# Substitutions in a minibinder against SufE

The target is the Fe-S metabolism associated protein SufE from Alphaproteobacteria, or possibly one domain of it.

Target sequence: MLPPIAEIVDNFAFLEEWEDRHQYLMELGRKLPPLPEEARTEANKVRGCVSQVWLETLVDRAGGTPRLHFRGDSDAHITKGVVAVLIAFFDGRPAADAAKADAFGLFQKLGLSEHLTAQRSNGARAMMERMRSDAARVAEAA

Starting binder sequence: MITRKLSREERRAYVRFIDLIDDLRDERNQNDDFSPELKQQMDAVREAMRAFAKKNPNFEPYYEELEALMDSI

Here is the predicted structure of the unmutated complex.
Amino acid sequence: MLPPIAEIVDNFAFLEEWEDRHQYLMELGRKLPPLPEEARTEANKVRGCVSQVWLETLVDRAGGTPRLHFRGDSDAHITKGVVAVLIAFFDGRPAADAAKADAFGLFQKLGLSEHLTAQRSNGARAMMERMRSDAARVAEAA
Amino acid sequence: MITRKLSREERRAYVRFIDLIDDLRDERNQNDDFSPELKQQMDAVREAMRAFAKKNPNFEPYYEELEALMDSI
């Protein structure tokens, strides 16, 4: 089970060295709920990532206002940690809130952009845009 | 994996080896096969990991983990 995003932010602030942050990202990735094989589809695959990344968006309409839940995985260690951070940030939000959430600002605050290549940074942006786009679609349909 | 018992140099090496392994896996996925060039690169990384572990005995459990990750490619 992923920790709350506020705890993740606090831990990154405490862990000033990239090597420690890298280990923490790997630990977060290992806490991702398992992604079922049937969810590892081309439709769920995030384009623009150098590594393989799957993101599945689930909509919970039980409360009248749609809320989003996410599952995901990657076959690259640091990228799986990035998926975990993004899920901790977006999961459970009302769709309208998720569509406006500033994940890029979060990544800059955590210092993640400084240690990723341009290609991997573009991949993280692709993940963020996928999650926000799904959220916007769900929010507009309501 | 916990790396807190490692020196700073050993932690840097661990992170570098993880990233190299992920890069090799990315290349394998893009080519759908084990080309001779990819196999040669994998062998070079295994040798670097082995050489580092020989010089750094406390690294041995991490070396074993890295070898298992290489085998998963």

All structures and binding outcomes here are computed from models of the complex, and none is measured.

## R to E at position 4 and D to L at position 19

When the binder takes R to E at position 4 and D to L at position 19, predicted binding weakens. Binder R4 lies in a loop with no steady target contact, while D19, in helix 1, hydrogen bonds to target H22. Leucine cannot make that bond, which is a plausible cause, but the candidate cannot be placed confidently on the target and the two substitutions cannot be separated. The starting design remains the running best.

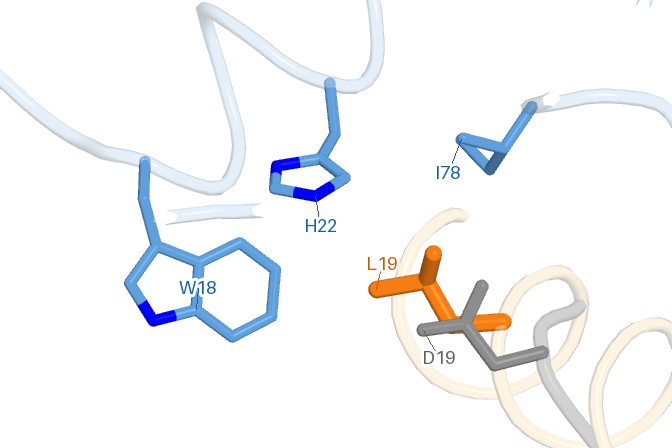
D to L at binder position 19 with target W18, H22 and I78, showing the old side chain in gray, the new one in orange and target residues in blue. Only one of the repeated predictions is pictured each time, with dashes for its possible hydrogen bonds; the discussion ignores those that don't recur across predictions.

## R to K at position 8

Should the binder carry R to K at position 8, its predicted affinity holds about steady. This helix 1 residue forms a salt bridge with target E17 as either arginine or lysine, so a positive charge on a long side chain appears sufficient. With nothing gained, R8 stays.

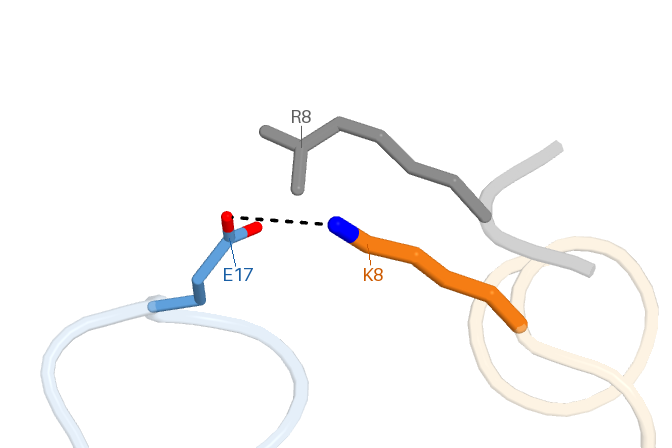
R to K at binder position 8 with target E17.

## R to K at position 12 and R to V at position 25

The candidate with R to K at position 12 and R to V at position 25 is predicted to bind more avidly than the running best. Both sites are in helix 1. K12 still rests against target E19 but loses the arginine's salt bridge. V25 still leans on target D75 but gives up the hydrogen bond to its backbone.

The gains come elsewhere: binder R28 pairs with target D75, binder Y14 hydrogen bonds to target R30, and binder Q30 meets target V50. Meanwhile binder I18 loses touch with target H77, and binder D26 no longer packs against target S51 or sits near the like charge of D75. Perhaps the small valine makes room for a better arrangement around D75, though neither substitution can be credited alone. Both are carried forward.

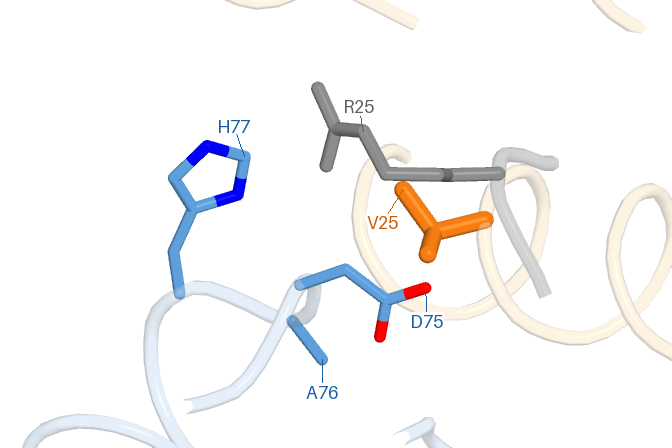
R to V at binder position 25 with target D75, A76 and H77.

## I to L at position 18

Predicted binding after I to L at position 18 is sharply reduced. Both residues lie against target H22 and M26 from helix 1, so the contacts do not explain the drop. Leucine branches one carbon farther from the backbone, and this patch may be sensitive to that difference in shape. I18 stays.

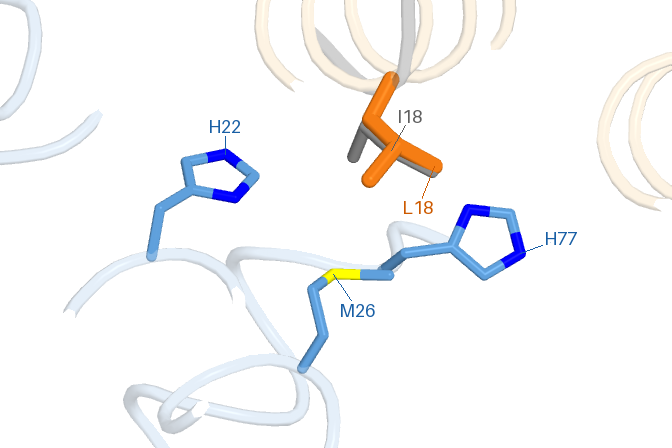
I to L at binder position 18 with target H22, M26 and H77.

## L to H at position 69

Next to the running best, the candidate with L to H at position 69 is predicted to bind worse. Binder L69 reaches from helix 3 to pack against target H77. Histidine keeps that contact and adds a hydrogen bond, but the bond may not repay the cost of partly burying a polar ring. The leucine is retained.

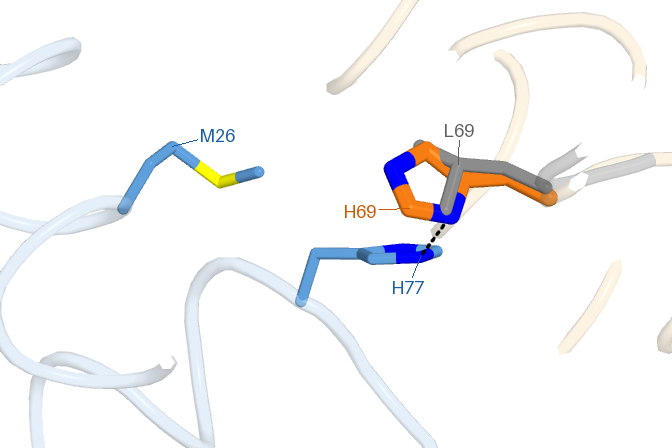
L to H at binder position 69 with target M26 and H77.

## D to Y at position 22

When D to Y at position 22 is applied, binding is expected to weaken greatly. Binder D22, in helix 1, nestles against target A76 and H77, hydrogen bonding to the H77 side chain and the backbone of H77 and I78. A carboxylate is well suited to accepting bonds from neighboring backbone NH groups. Tyrosine probably can neither fit nor replace those bonds, and the model finds no reliable placement for this candidate. It is set aside.

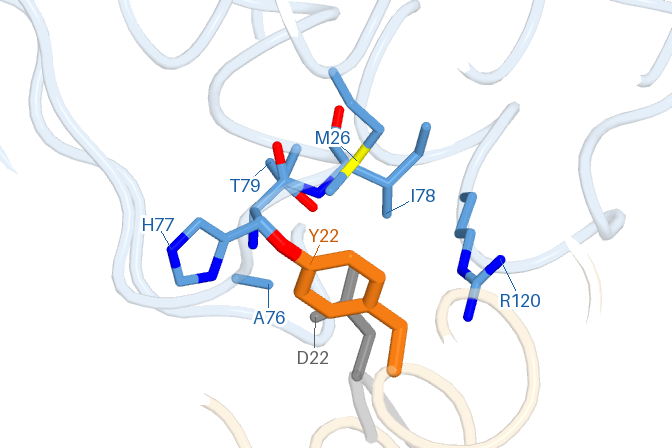
D to Y at binder position 22 with target A76, H77, I78 and their neighbors.

## D to G at position 22

Should the binder carry D to G at position 22, its affinity is expected to fall steeply. Glycine loses the bonds to target H77 and I78 and only grazes target R120. Since it cannot crowd anything, bulk is unlikely to be the whole problem at this position: the aspartate's own interactions seem necessary. Glycine may also loosen the helix. D22 stays.

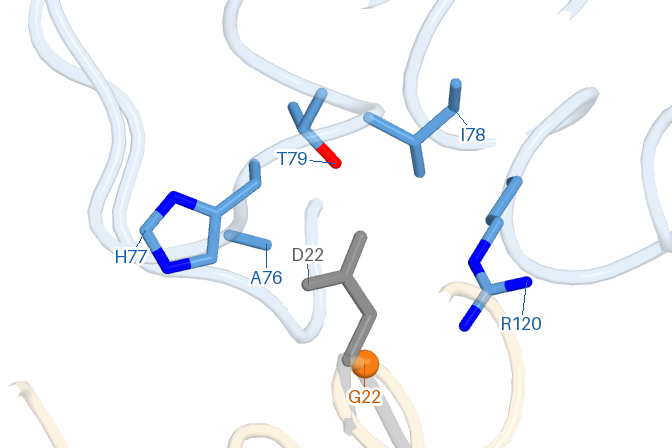
D to G at binder position 22 with target A76, H77, I78, T79 and R120.

## R to H at position 11 and Q to V at position 30

The candidate with R to H at position 11 and Q to V at position 30 is expected to bind less avidly than the running best. In helix 1, binder R11 lies along target E19 and forms a salt bridge with target D20. H11 touches both and hydrogen bonds to target Q23 and the E19 backbone, but the salt bridge is gone.

Farther along the helix, V30 only brushes target V50, where the glutamine made fuller contact. The bond from binder Y14 to target R30 also disappears. Either substitution could be responsible, and neither is kept.

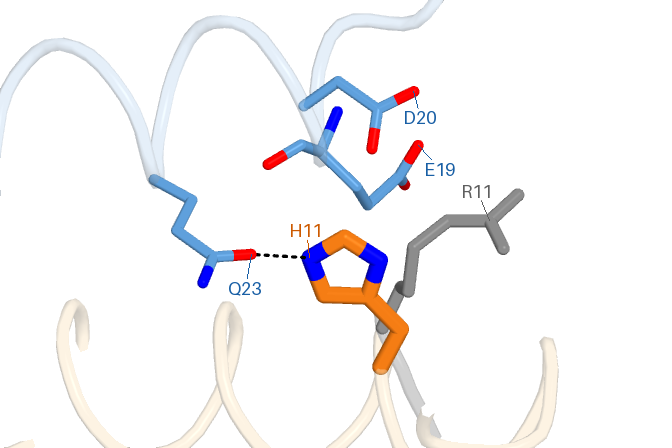
R to H at binder position 11 with target E19, D20 and Q23.

## R to L at position 28

Predicted binding after R to L at position 28 is reduced. Binder R28, in helix 1, forms a salt bridge with target D75, whereas the shorter, uncharged leucine makes no steady target contact. Losing that charge pair is the simplest explanation. R28 stays.

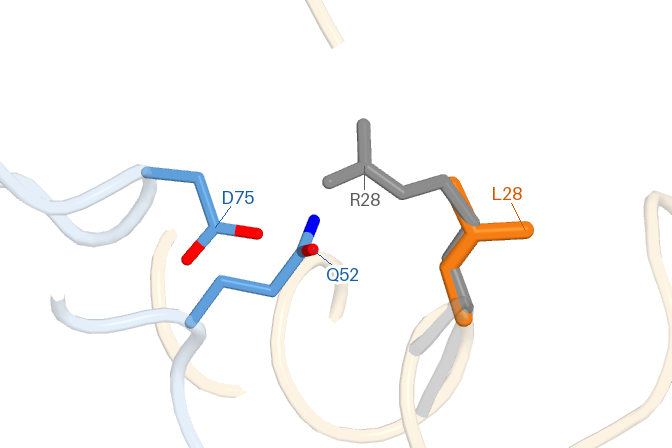
R to L at binder position 28 with target Q52 and D75.

## R to Y at position 11

Next to the running best, the candidate with R to Y at position 11 binds worse in the model. Tyrosine spreads over target E19, D20 and Q23 but, like histidine, makes no salt bridge with D20. Binder Y14 and E65 also lose their links to target R30. With position 11 changed alone, the result suggests that this acidic patch values positive charge over broader contact. R11 is retained.

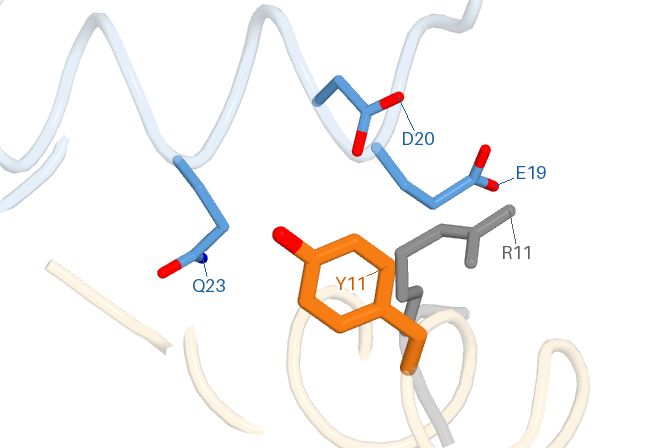
R to Y at binder position 11 with target E19, D20 and Q23.

## Y to A at position 14 and D to F at position 22

When Y to A at position 14 and D to F at position 22 are applied, computed binding weakens greatly. Alanine removes the helix 1 hydroxyl that bonds to target R30, and phenylalanine removes the carboxylate that holds target H77 and I78. The modeled complex is too uncertain to read new contacts from. Earlier results make position 22 the likelier cause, although the alanine's share is unknown. Both are dropped.

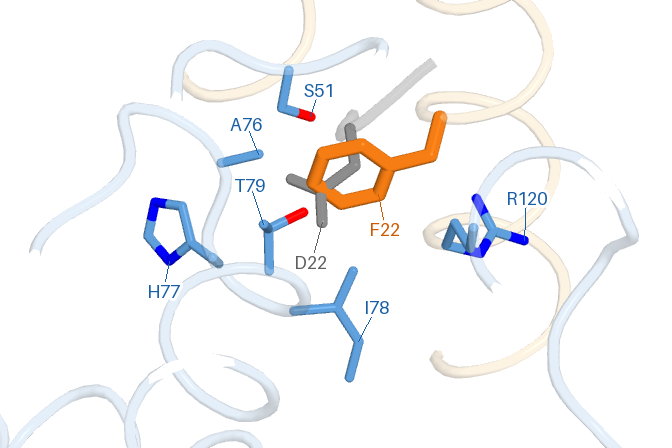
D to F at binder position 22 with target A76, H77, I78 and their neighbors.

## D to A at position 23

Should the binder carry D to A at position 23, its computed affinity stays about level. Binder D23, in helix 1, forms a salt bridge with target R120, which alanine scarcely reaches. Binder D19 also loses its salt bridge with R120, and binder D26 its hydrogen bond to target S51. The contacts do not explain why this costs so little, though exposed charge pairs often contribute modestly in water. The running best keeps D23.

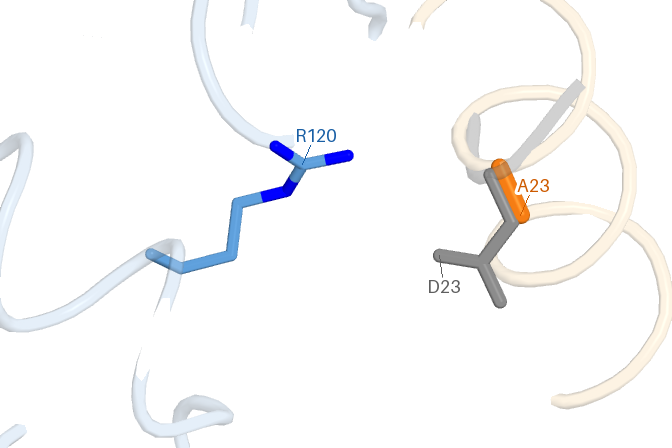
D to A at binder position 23 with target R120.

## R to H at position 11 and D to W at position 22

The candidate with R to H at position 11 and D to W at position 22 is predicted to bind far less avidly than the running best. The binder adopts a different pose. W22 lies against target I78, L116, Q119 and N122, without the aspartate's hydrogen bonds, while H11 touches target E19, H22 and Q23 and has no salt bridge to D20. The shift fits the idea that D22 fixes helix 1 in place, though both substitutions may contribute. Neither is kept.

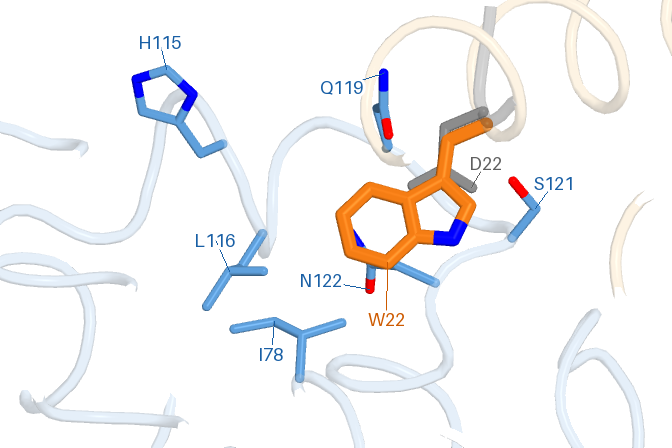
D to W at binder position 22, with the old binder laid onto the new pose, showing target I78, L116, Q119, N122 and their neighbors.

## V to I at position 25 and E to H at position 65

Predicted binding after V to I at position 25 and E to H at position 65 is improved. With its extra carbon, I25 reaches target A76 as well as D75. Binder I18 gains contact with target I78, and binder D19 with target R120.

In helix 3, H65 gives up the glutamate's salt bridge with target R30 and makes no steady target contact. Binder Y14 lets go of R30 too, so that residue seems dispensable as a partner. Snugger packing of helix 1 is a reasonable explanation for the gain, but the substitutions are not tested apart. Both enter the running best.

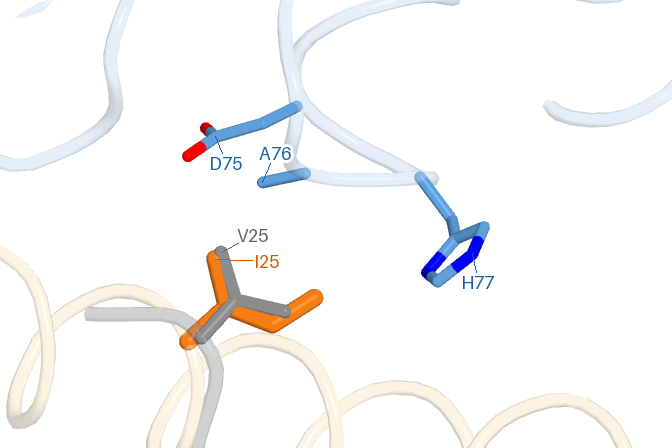
V to I at binder position 25 with target D75, A76 and H77.

## T to S at position 3 and L to Y at position 69

Next to the running best, the candidate with T to S at position 3 and L to Y at position 69 is predicted to bind much worse. Binder T3, in the N-terminal loop, packs against and hydrogen bonds to target Q23, while serine just skims target D20 and Q23. Y69 stays against target H77 and bonds to its backbone.

However, binder I18, D19 and D22 lose their packing against target I78, R120 and H77, respectively. The larger ring may be nudging helix 1 out of its seat, although the serine could share the blame. As with histidine, a new hydrogen bond from position 69 comes with no predicted gain. Both substitutions are dropped.

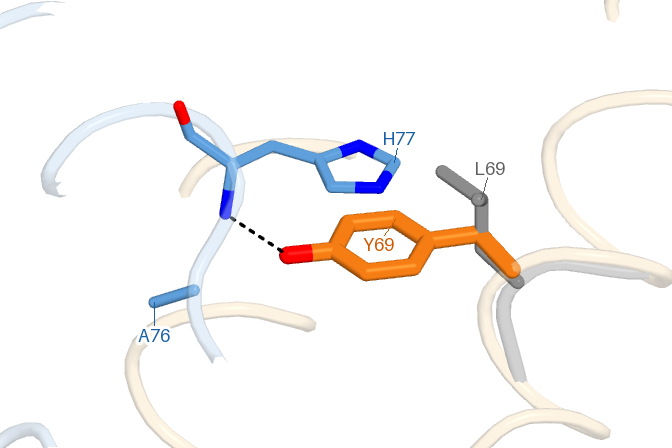
L to Y at binder position 69 with target A76 and H77.

## Y to R at position 14

When Y to R at position 14 is applied, binding is expected to strengthen. By now binder Y14 makes only glancing contact with target Q23. Arginine packs against Q23 and hydrogen bonds to the backbone of target E19, and its charge probably suits the acidic surroundings.

Binder R8 adds a salt bridge with E19, and binder D26 regains its packing against target S51. These gains apparently outweigh the loss of binder T3's packing against Q23 and of D26's hydrogen bond to target Q119. R14 is carried forward.

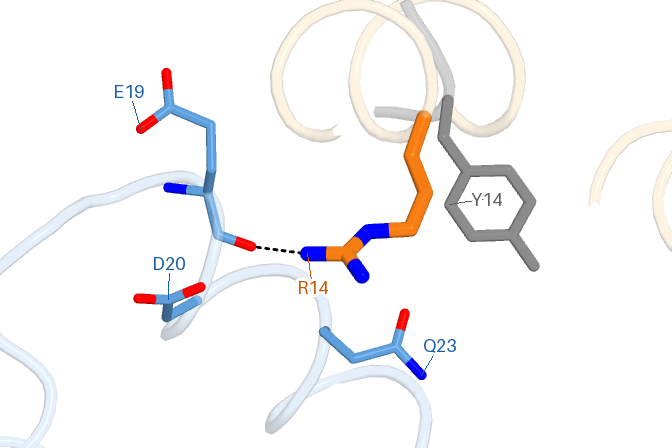
Y to R at binder position 14 with target E19, D20 and Q23.

## I to Y at position 18 and I to V at position 25

Should the binder carry I to Y at position 18 and I to V at position 25, its predicted affinity falls sharply. Binder I18 fits among target H22, M26 and I78, but tyrosine keeps only M26. V25 retains target D75 and loses A76. Binder D26 recovers its bond to target Q119, yet binder D19, D26 and N29 no longer pack against target R120, S51 and Q52, respectively.

Valine has served at position 25 before, while even leucine is costly at 18, so the tyrosine is the stronger suspect, though it is not isolated. Neither is kept.

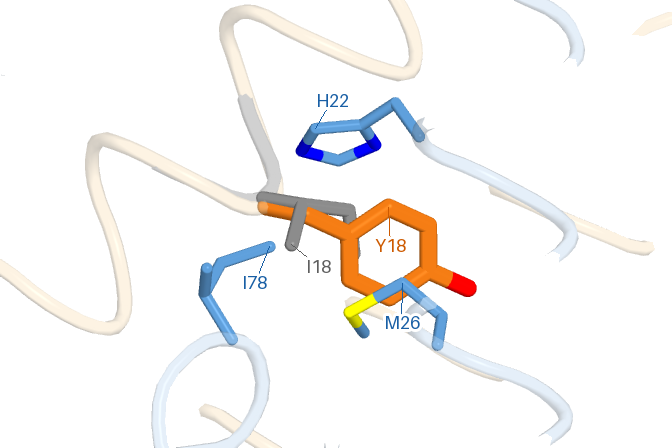
I to Y at binder position 18 with target H22, M26 and I78.

## The final design

The best design overall is the candidate that introduces R14. It carries R to K at position 12, Y to R at position 14, R to I at position 25 and E to H at position 65. It is predicted to bind far better than the start, with a confidently modeled interface.

Final binder sequence: MITRKLSREERKARVRFIDLIDDLIDERNQNDDFSPELKQQMDAVREAMRAFAKKNPNFEPYYEHLEALMDSI

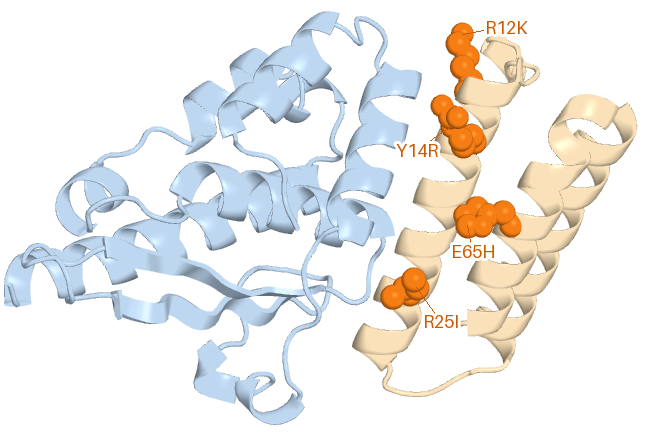
The whole final complex, with the target in pale blue, the binder in pale orange and side chains that differ from the start as orange spheres.

## What the predictions favor against SufE

Binder helix 1 carries most of the interface. At its center, the predictions favor aspartate at position 22, bonded to the backbone of target H77 and I78, and isoleucine at 18, fitted against target H22, M26 and I78. Every candidate that replaces either is predicted to bind far worse. Nearby, the best designs have isoleucine at 25 against target D75 and A76, and leucine at 69 against target H77.

Positive side chains are favored on both sides of this center. Facing target E17, E19 and D20, that means arginine or lysine at binder position 8 and arginine at 11 and 14. Facing target D75, it means arginine at 28. Binder D19, D26 and N29 add polar contacts with target H22, S51 and Q52, respectively, though none is tested alone. The salt bridges to target R30 and R120 appear less important.

The substitutions to avoid are those that remove the carboxylate at binder position 22, reshape 18, put a polar ring at 69, or take the charge from 11 or 28. In these models, a new hydrogen bond or a broader contact does not make up for such losses.